The target was a YdaS/YdaT antitoxin from an Alteromonadales toxin-antitoxin system.

Target sequence: MNNIAKAVKIYGGQTKLGNALGVKQASVWDWMNKYGQAPAKYITRISELTNGQVTIDELLADHVKTDKESAA

Starting nanobody, numbered sequentially along the chain: QVQLVETGGGLVQAGGSLRLSCAASGRTFSSYTIAWFRQAPGTEREFVALILSEGTTAYADSVKGRFVISRDNDKNMAYLQMNSLKSEDTAIYYCGARDSDAFGNLFSSSDYDYWGQGTQVTVSS

The two are predicted to dock like this:
């Protein structure tokens, strides 16, 4: 489970996290399932929303993998 | 779009310090992730340090504790303070920028869209 998916679970769902960030639920779904990462602009806020249960370093670790590894 | 120019390179003795600057022109500097990469002859560009738009930083293990990246969004500047320099740090240093909302590998040079022309750092023993 990538760290953005962990953050979604901790915060209470894709819609709840999306609303807190000002983005659509569909965008959060894409982060979890298509890209395996949250965009860098949201990393700090996502960590704050989880009260640090998902750390900034953990969310940055999702950015080590390339999207090409997840594409068929 | 953003245009980047690196300055501050030069010749320095091992153990010395240098401060690199990355001056940006164009709009929306504050919306970019900024990174420094370096390239020695015969190698690919190697990740050195990055700084997110709100100031969070990350470093390659080889420079952690010696280099400090910073940014000044009001002046459209990013900086790399390099301390305790080693001969292995000899390279052309490049600053790169990518949109903070883009996807990809923040630590790969291929995921940065805008680059300066580089500044040479040479560390003599």
């Amino acid at each position: 489970m990538n760290n953005i998916a962990k953050a979604v679970k901790i915060y209470g769902g894709q819609t709840k996290l999306g609303n807190a960030l000002g983005v659509k639920q569909a965008s959060v779904w894409d982060w979890m399932n298509k890209y395996g990462q949250a965009p860098a602009k949201y990393i700090t806020r996502i960590s704050e929303l989880t009260n640090g249960q998902v750390t900034i370093d953990e969310l940055l670790a999702d950015h080590v993998k390339t999207d090409k590894e997840s594409a068929a | 779009q953003v245009q980047l120019v690196e300055t501050g390179g030069g010749l320095v003795q091992a153990g010395g310090s240098l401060r690199l600057s990355c001056a940006a022109s164009g709009r929306t500097f504050s919306s970019y992730t900024i990174a420094w990469f370096r390239q020695a002859p015969g190698t690919e560009r190697e990740f050195v340090a990055l700084i997110l738009s709100e100031g969070t930083t990350a470093y390659a293990d080889s420079v952690k504790g010696r280099f400090v990246i910073s940014r000044d969004n009001d002046k459209n500047m990013a900086y790399l303070q390099m301390n305790s320099l080693k001969s292995e740090d000899t390279a052309i240093y490049y600053c790169g920028a990518r949109d903070s909302d883009a996807f990809g590998n923040l630590f790969s040079s291929s995921d940065y869209d805008y680059w300066g022309q580089g500044t040479q750092v040479t560390v003599s023993s």

All structures and binding changes described here came from computation, and none was measured at the bench.

Gly104→Thr, in CDR3, was predicted to impair binding severely. The glycine backbone had hydrogen-bonded to target Gln37 and His63, and the mutant could not be placed reliably. A branched side chain probably did not suit the space or backbone shape there.

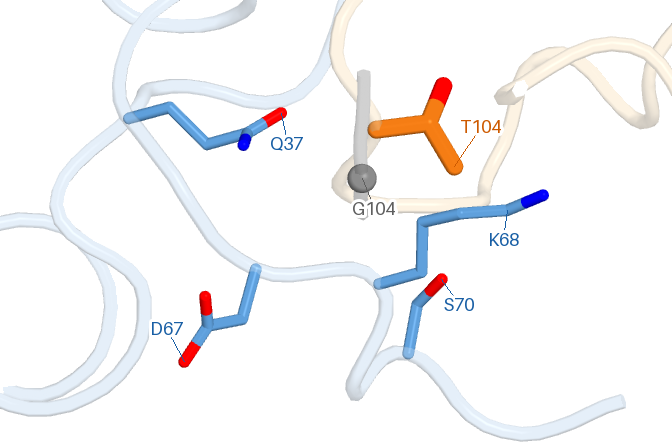
Gly104→Thr near target Gln37 and Asp67, with the old residue gray, the new one orange and the target blue. Here and below, any dashes link polar atoms that lie close in one sampled model; only those that persist from model to model count as bonds in the text.

Ala102→Asp, Leu106→Gln and Phe107→Ile together greatly reduced predicted binding, leaving no dependable model. Ala102 had been peripheral, but Leu106 had rested against target Ala40 and His63, and Phe107 against His63 and Val64. Disturbing that nonpolar pair may have been costly, though no mutation was isolated.

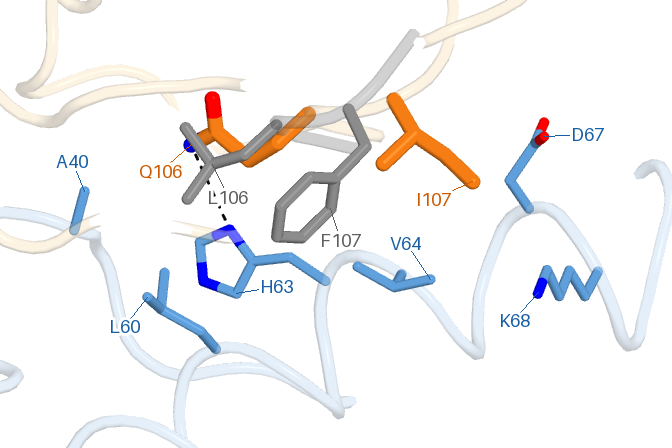
Leu106→Gln and Phe107→Ile with target Ala40, Leu60, His63 and Val64.

The Leu52→Arg, Ser100→Arg and Leu106→Gln mutant also underperformed badly in silico, its position uncertain. Leu52, in CDR2, had grazed target Ala40 and Leu60, while Ser100 had made backbone hydrogen bonds with Ala40 and Lys41. Bulky cations near that lysine may have contributed, as may the glutamine.

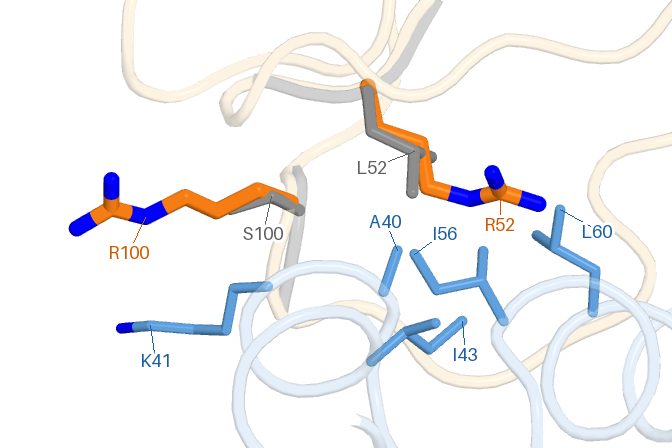
Ser100→Arg and Leu52→Arg laid onto the parent's pose, near target Ala40, Lys41 and Ile43.

With Phe103→Trp, predicted binding was reduced. The phenyl ring had nestled among target Trp31, Tyr35, Gln37 and Pro39. The mutant had no trustworthy placement, suggesting that the larger indole fitted this aromatic site poorly.

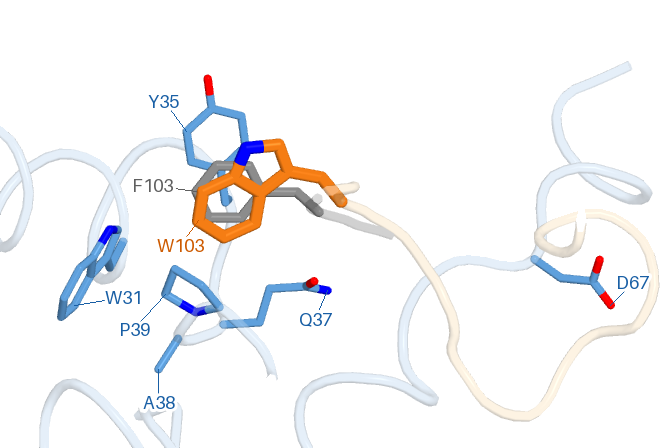
Phe103→Trp among target Trp31, Tyr35, Gln37 and Pro39.

Asp101→Leu was predicted to improve binding greatly. Aspartate had lain against target Lys41 without a salt bridge; leucine kept that contact and reached Tyr42. The lysine's hydrocarbon stem and the tyrosine ring apparently preferred a nonpolar partner. This mutant became the parent sequence.

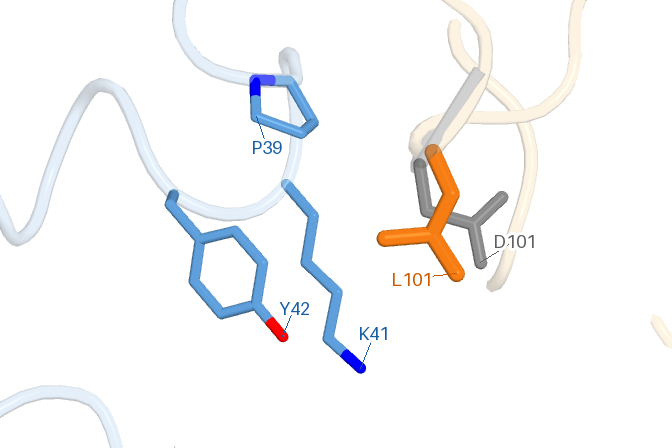
Asp101→Leu beside target Pro39, Lys41 and Tyr42.

Leu101→Met left predicted binding essentially unchanged. Methionine covered target Lys41 and Tyr42 and extended to Pro39, but the extra reach brought no evident benefit, so leucine stayed.

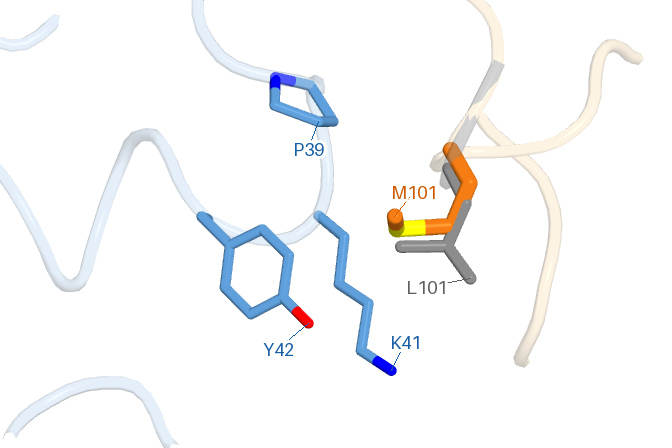
Leu101→Met beside target Pro39, Lys41 and Tyr42.

Leu106→Lys underperformed the parent sequence in silico. Lysine retained target His63 but lost Ala40, and a new hydrogen bond from binder Asn105 to the target's Val64 backbone did not compensate. A charge was probably unwelcome on this largely nonpolar surface.

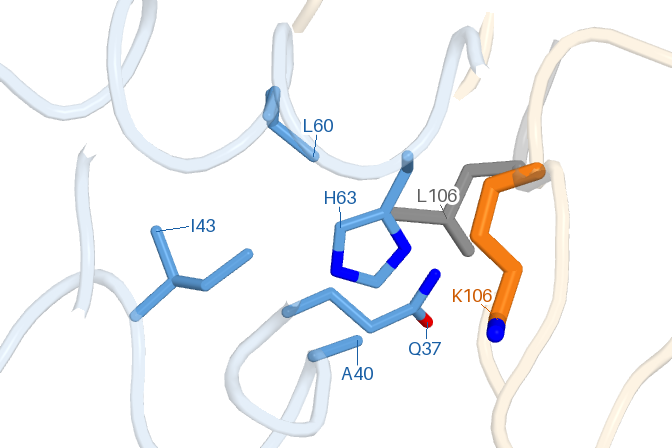
Leu106→Lys near target Ala40, Ile43, Leu60 and His63.

Predicted binding fell sharply with Leu52→Gln. In the parent sequence, Leu52 now leaned on target Ile43, whereas the mutant gave no credible complex. A polar amide presumably made a poor substitute in that hydrophobic contact.

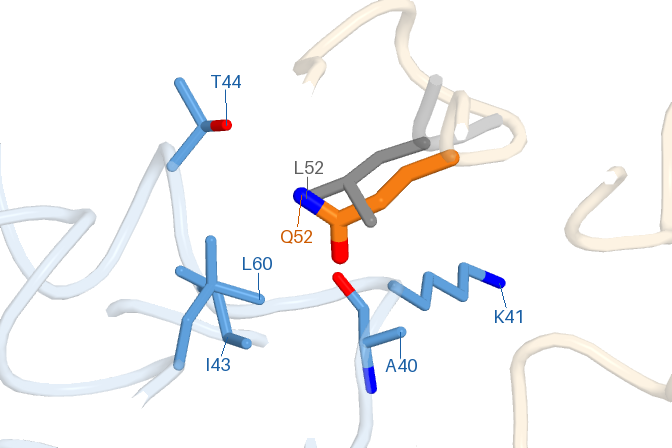
Leu52→Gln near target Ala40, Ile43 and Leu60.

Thr56→Ser, in CDR2, was predicted to improve binding and was carried forward. Both residues hydrogen-bonded to target Thr44 and touched target Ile56, so the contacts did not explain the gain. Removing the methyl group may have eased the fit.

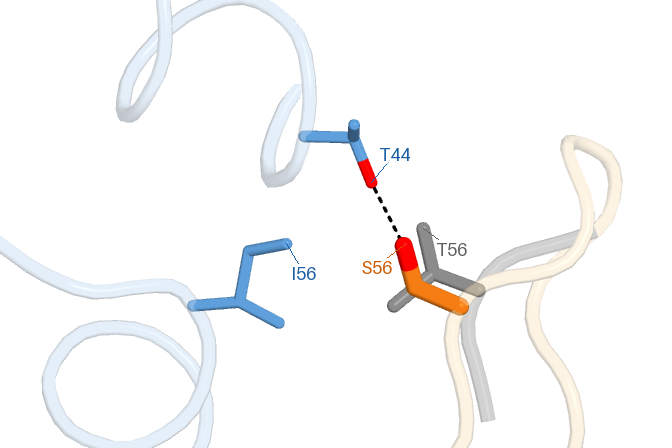
Binder Thr56→Ser with target Thr44 and Ile56.

The reversion Leu101→Asp reduced predicted binding. Aspartate lost target Tyr42 and only brushed Pro39 and Lys41, supporting the idea that nonpolar coverage mattered more here than a charge opposite to the lysine's.

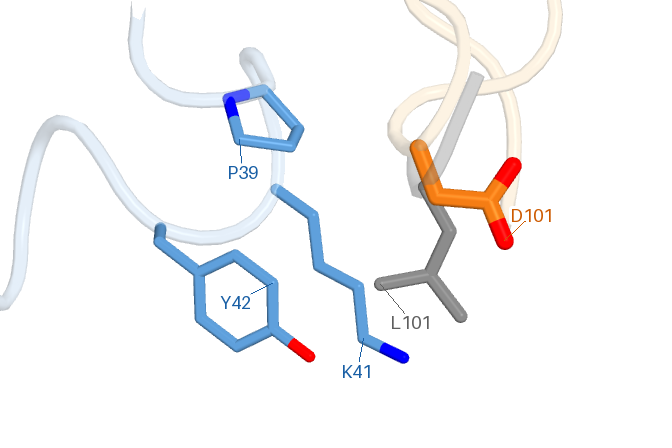
Leu101→Asp beside target Pro39, Lys41 and Tyr42.

Combining Leu101→Trp, Phe103→Met and Phe107→Met was predicted to impair binding heavily. Trp101 still met target Lys41 and Tyr42, but Met103 lost Trp31, and Met107 kept Val64 while losing Leu60, which Phe107 had reached in the parent sequence. Giving up the phenyl rings was a plausible cause, although the mutations could not be separated.

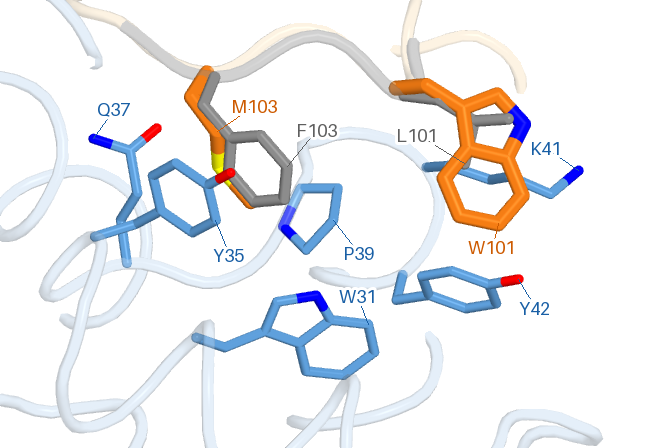
Phe103→Met and Leu101→Trp with target Trp31, Tyr35, Lys41 and Tyr42.

For Ser56→Ile, Arg98→His and Asn105→Tyr together, predicted binding was about the same, and the parent sequence stood. The new isoleucine touched target Ile56 but could not hydrogen-bond to Thr44, and His98 lacked even arginine's faint contacts. Tyr105 kept target His63 and Val64 and added Lys65 and Glu69. Elsewhere, binder Leu106 and Phe107 gained interactions with His63, while contacts with target Ile43 and Leu60 disappeared. Gains and losses may have cancelled.

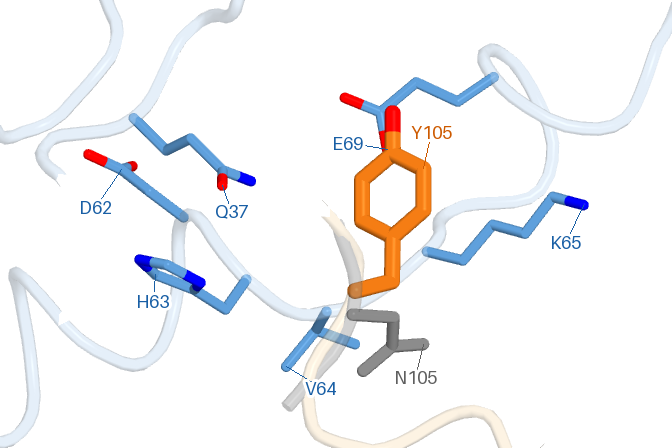
Asn105→Tyr with target His63, Val64, Lys65 and Glu69.

Asn105→Val was predicted to impair binding. Valine held target Val64 but not His63, and binder Gly104 lost its hydrogen bond to that histidine, although Leu106 gained one and Phe107 moved into contact with it. Branching close to the backbone may have shifted the loop unfavorably.

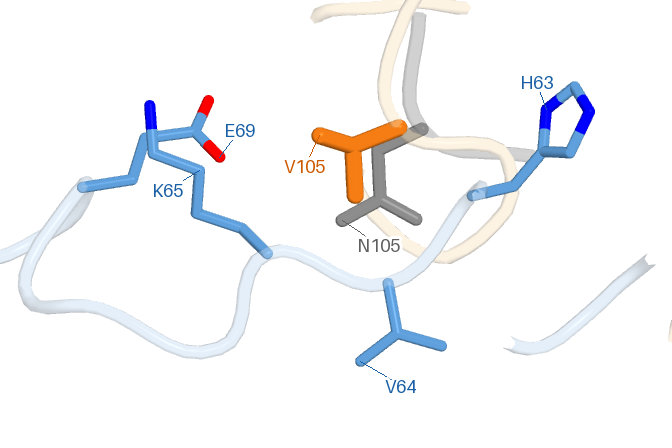
Asn105→Val near target His63 and Val64.

Glu54→Leu, in CDR2, made no appreciable difference to predicted binding and was set aside. Leucine lay against target Thr44 without glutamate's hydrogen bond, suggesting that the bond was dispensable or that nonpolar contact replaced it.

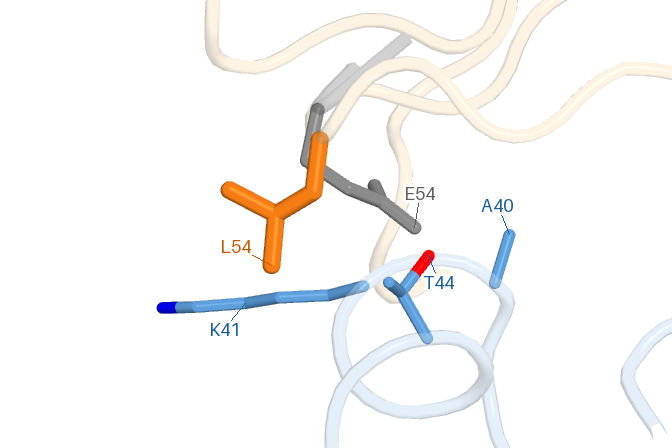
Glu54→Leu near target Ala40, Lys41 and Thr44.

Phe107→Leu underperformed by a wide margin in silico. The ring had spanned target Leu60 and Val64, but leucine reached only Val64, probably leaving part of this hydrophobic helix face uncovered.

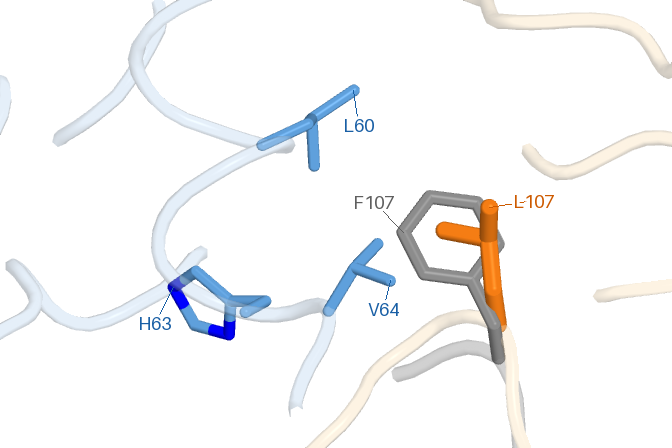
Phe107→Leu with target Leu60, His63 and Val64.

Leu106→Val outperformed the parent sequence in silico and replaced it. Valine kept target His63 and gave up Ala40, just as lysine had, so the contact pattern did not explain their opposite results. A compact, uncharged side chain may simply have seated better.

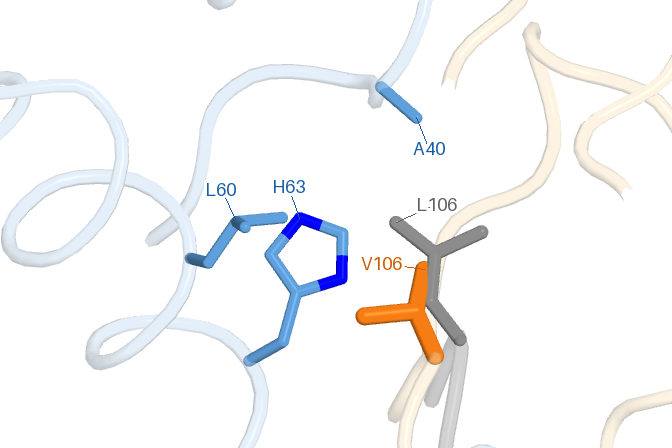
Leu106→Val near target Ala40, Leu60 and His63.

On the Val106 background, Phe107→Leu reduced predicted binding, though less steeply than before. Contact with target Leu60 was again lost, and added packing between binder Ser56 and target Thr44 was apparently not enough to offset it.

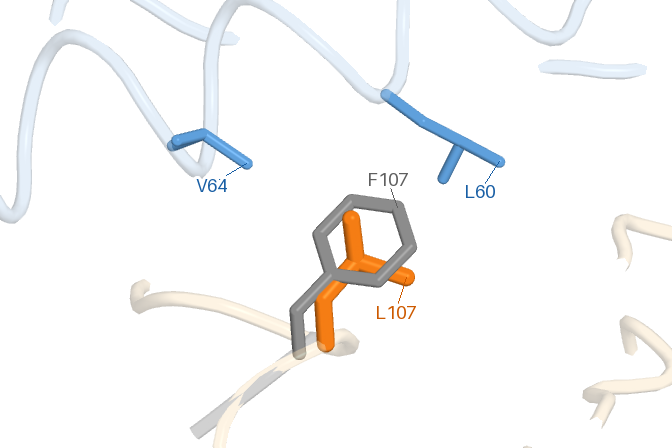
Phe107→Leu with target Leu60 and Val64.

Glu54→Leu, Ala102→Arg and Phe107→Leu together were predicted to improve binding, and all were kept. Leu54 rested on target Thr44, as glutamate had in this parent, and Arg102 made no persistent target contact. Leu107 again missed target Leu60, but binder Leu50 now covered it, while Ser56 settled against target Thr44 and Asn105 reached target Asp67. Leu50 may have filled in for the missing ring, but no single mutation could be credited.

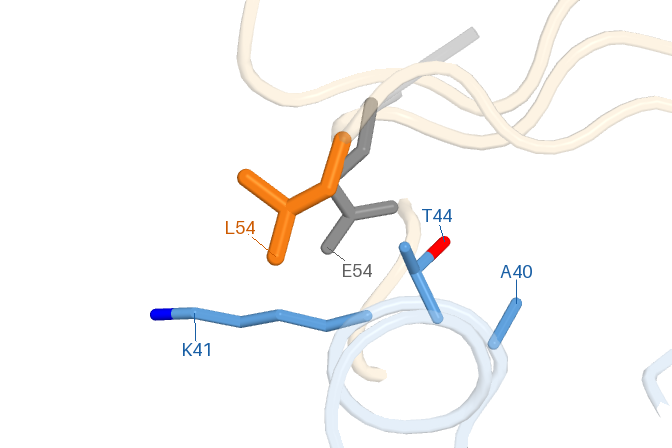
Glu54→Leu near target Ala40, Lys41 and Thr44.

Leu50→Asp, Ser56→Gly and Ala58→Gly caused a large drop in predicted binding, with no reliable arrangement of the complex. Together they put a charge where leucine had met target Leu60, removed the hydroxyl bonded to target Thr44, and trimmed an alanine that had skimmed target Asp57 and Leu60. Any of these could have contributed, and the parent sequence was retained.

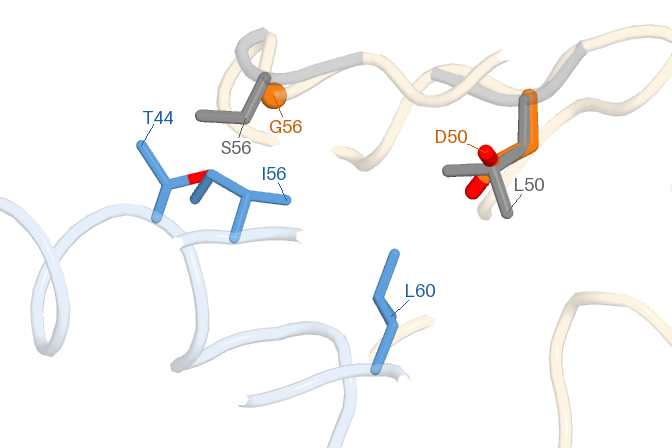
Ser56→Gly and Leu50→Asp laid onto the parent's pose, with target Thr44, Ile56 and Leu60.

The best design therefore carried Glu54→Leu, Thr56→Ser, Asp101→Leu, Ala102→Arg, Leu106→Val and Phe107→Leu. Its interface was modelled with confidence, and its predicted binding was far better than that of the starting nanobody.

Final sequence: QVQLVETGGGLVQAGGSLRLSCAASGRTFSSYTIAWFRQAPGTEREFVALILSLGSTAYADSVKGRFVISRDNDKNMAYLQMNSLKSEDTAIYYCGARDSLRFGNVLSSSDYDYWGQGTQVTVSS

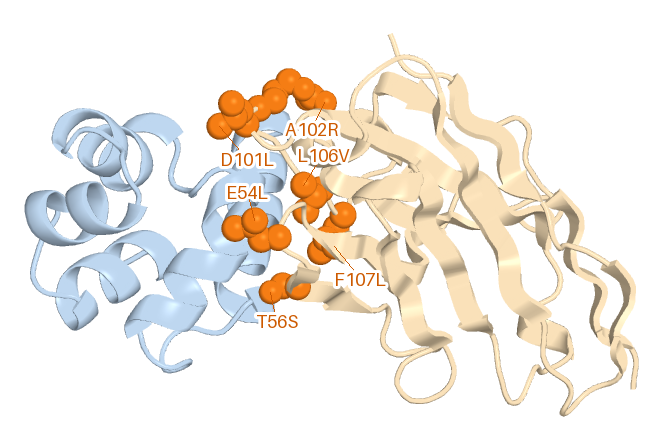
The final complex, with the target pale blue, the binder pale orange and the side chains that differ from the start as orange spheres.

Overall, the predictions favored a mostly nonpolar binding surface held in register by backbone hydrogen bonds. In CDR3, those bonds ran from Ser100 to target Ala40 and Lys41, and from Gly104 to target Gln37 and His63. Position 101 did best with leucine or methionine across target Lys41 and Tyr42, and position 103 with phenylalanine in the site around target Trp31 and Tyr35. Asn105 suited the target's His63, Val64 and Asp67, finally hydrogen-bonding to the aspartate, and a compact valine at 106 suited His63. In CDR2, the favored residues were Leu52 against target Ile43 and Ser56 bonded to target Thr44, with glutamate or leucine acceptable at 54.

Covering target Leu60 and Val64 also appeared important, whether by Phe107 alone or by Leu107 with Leu50. The predictions disfavored shrinking Phe107 on its own, as well as glutamine at 52, aspartate at 101, tryptophan at 103, threonine at 104, valine at 105 and lysine at 106.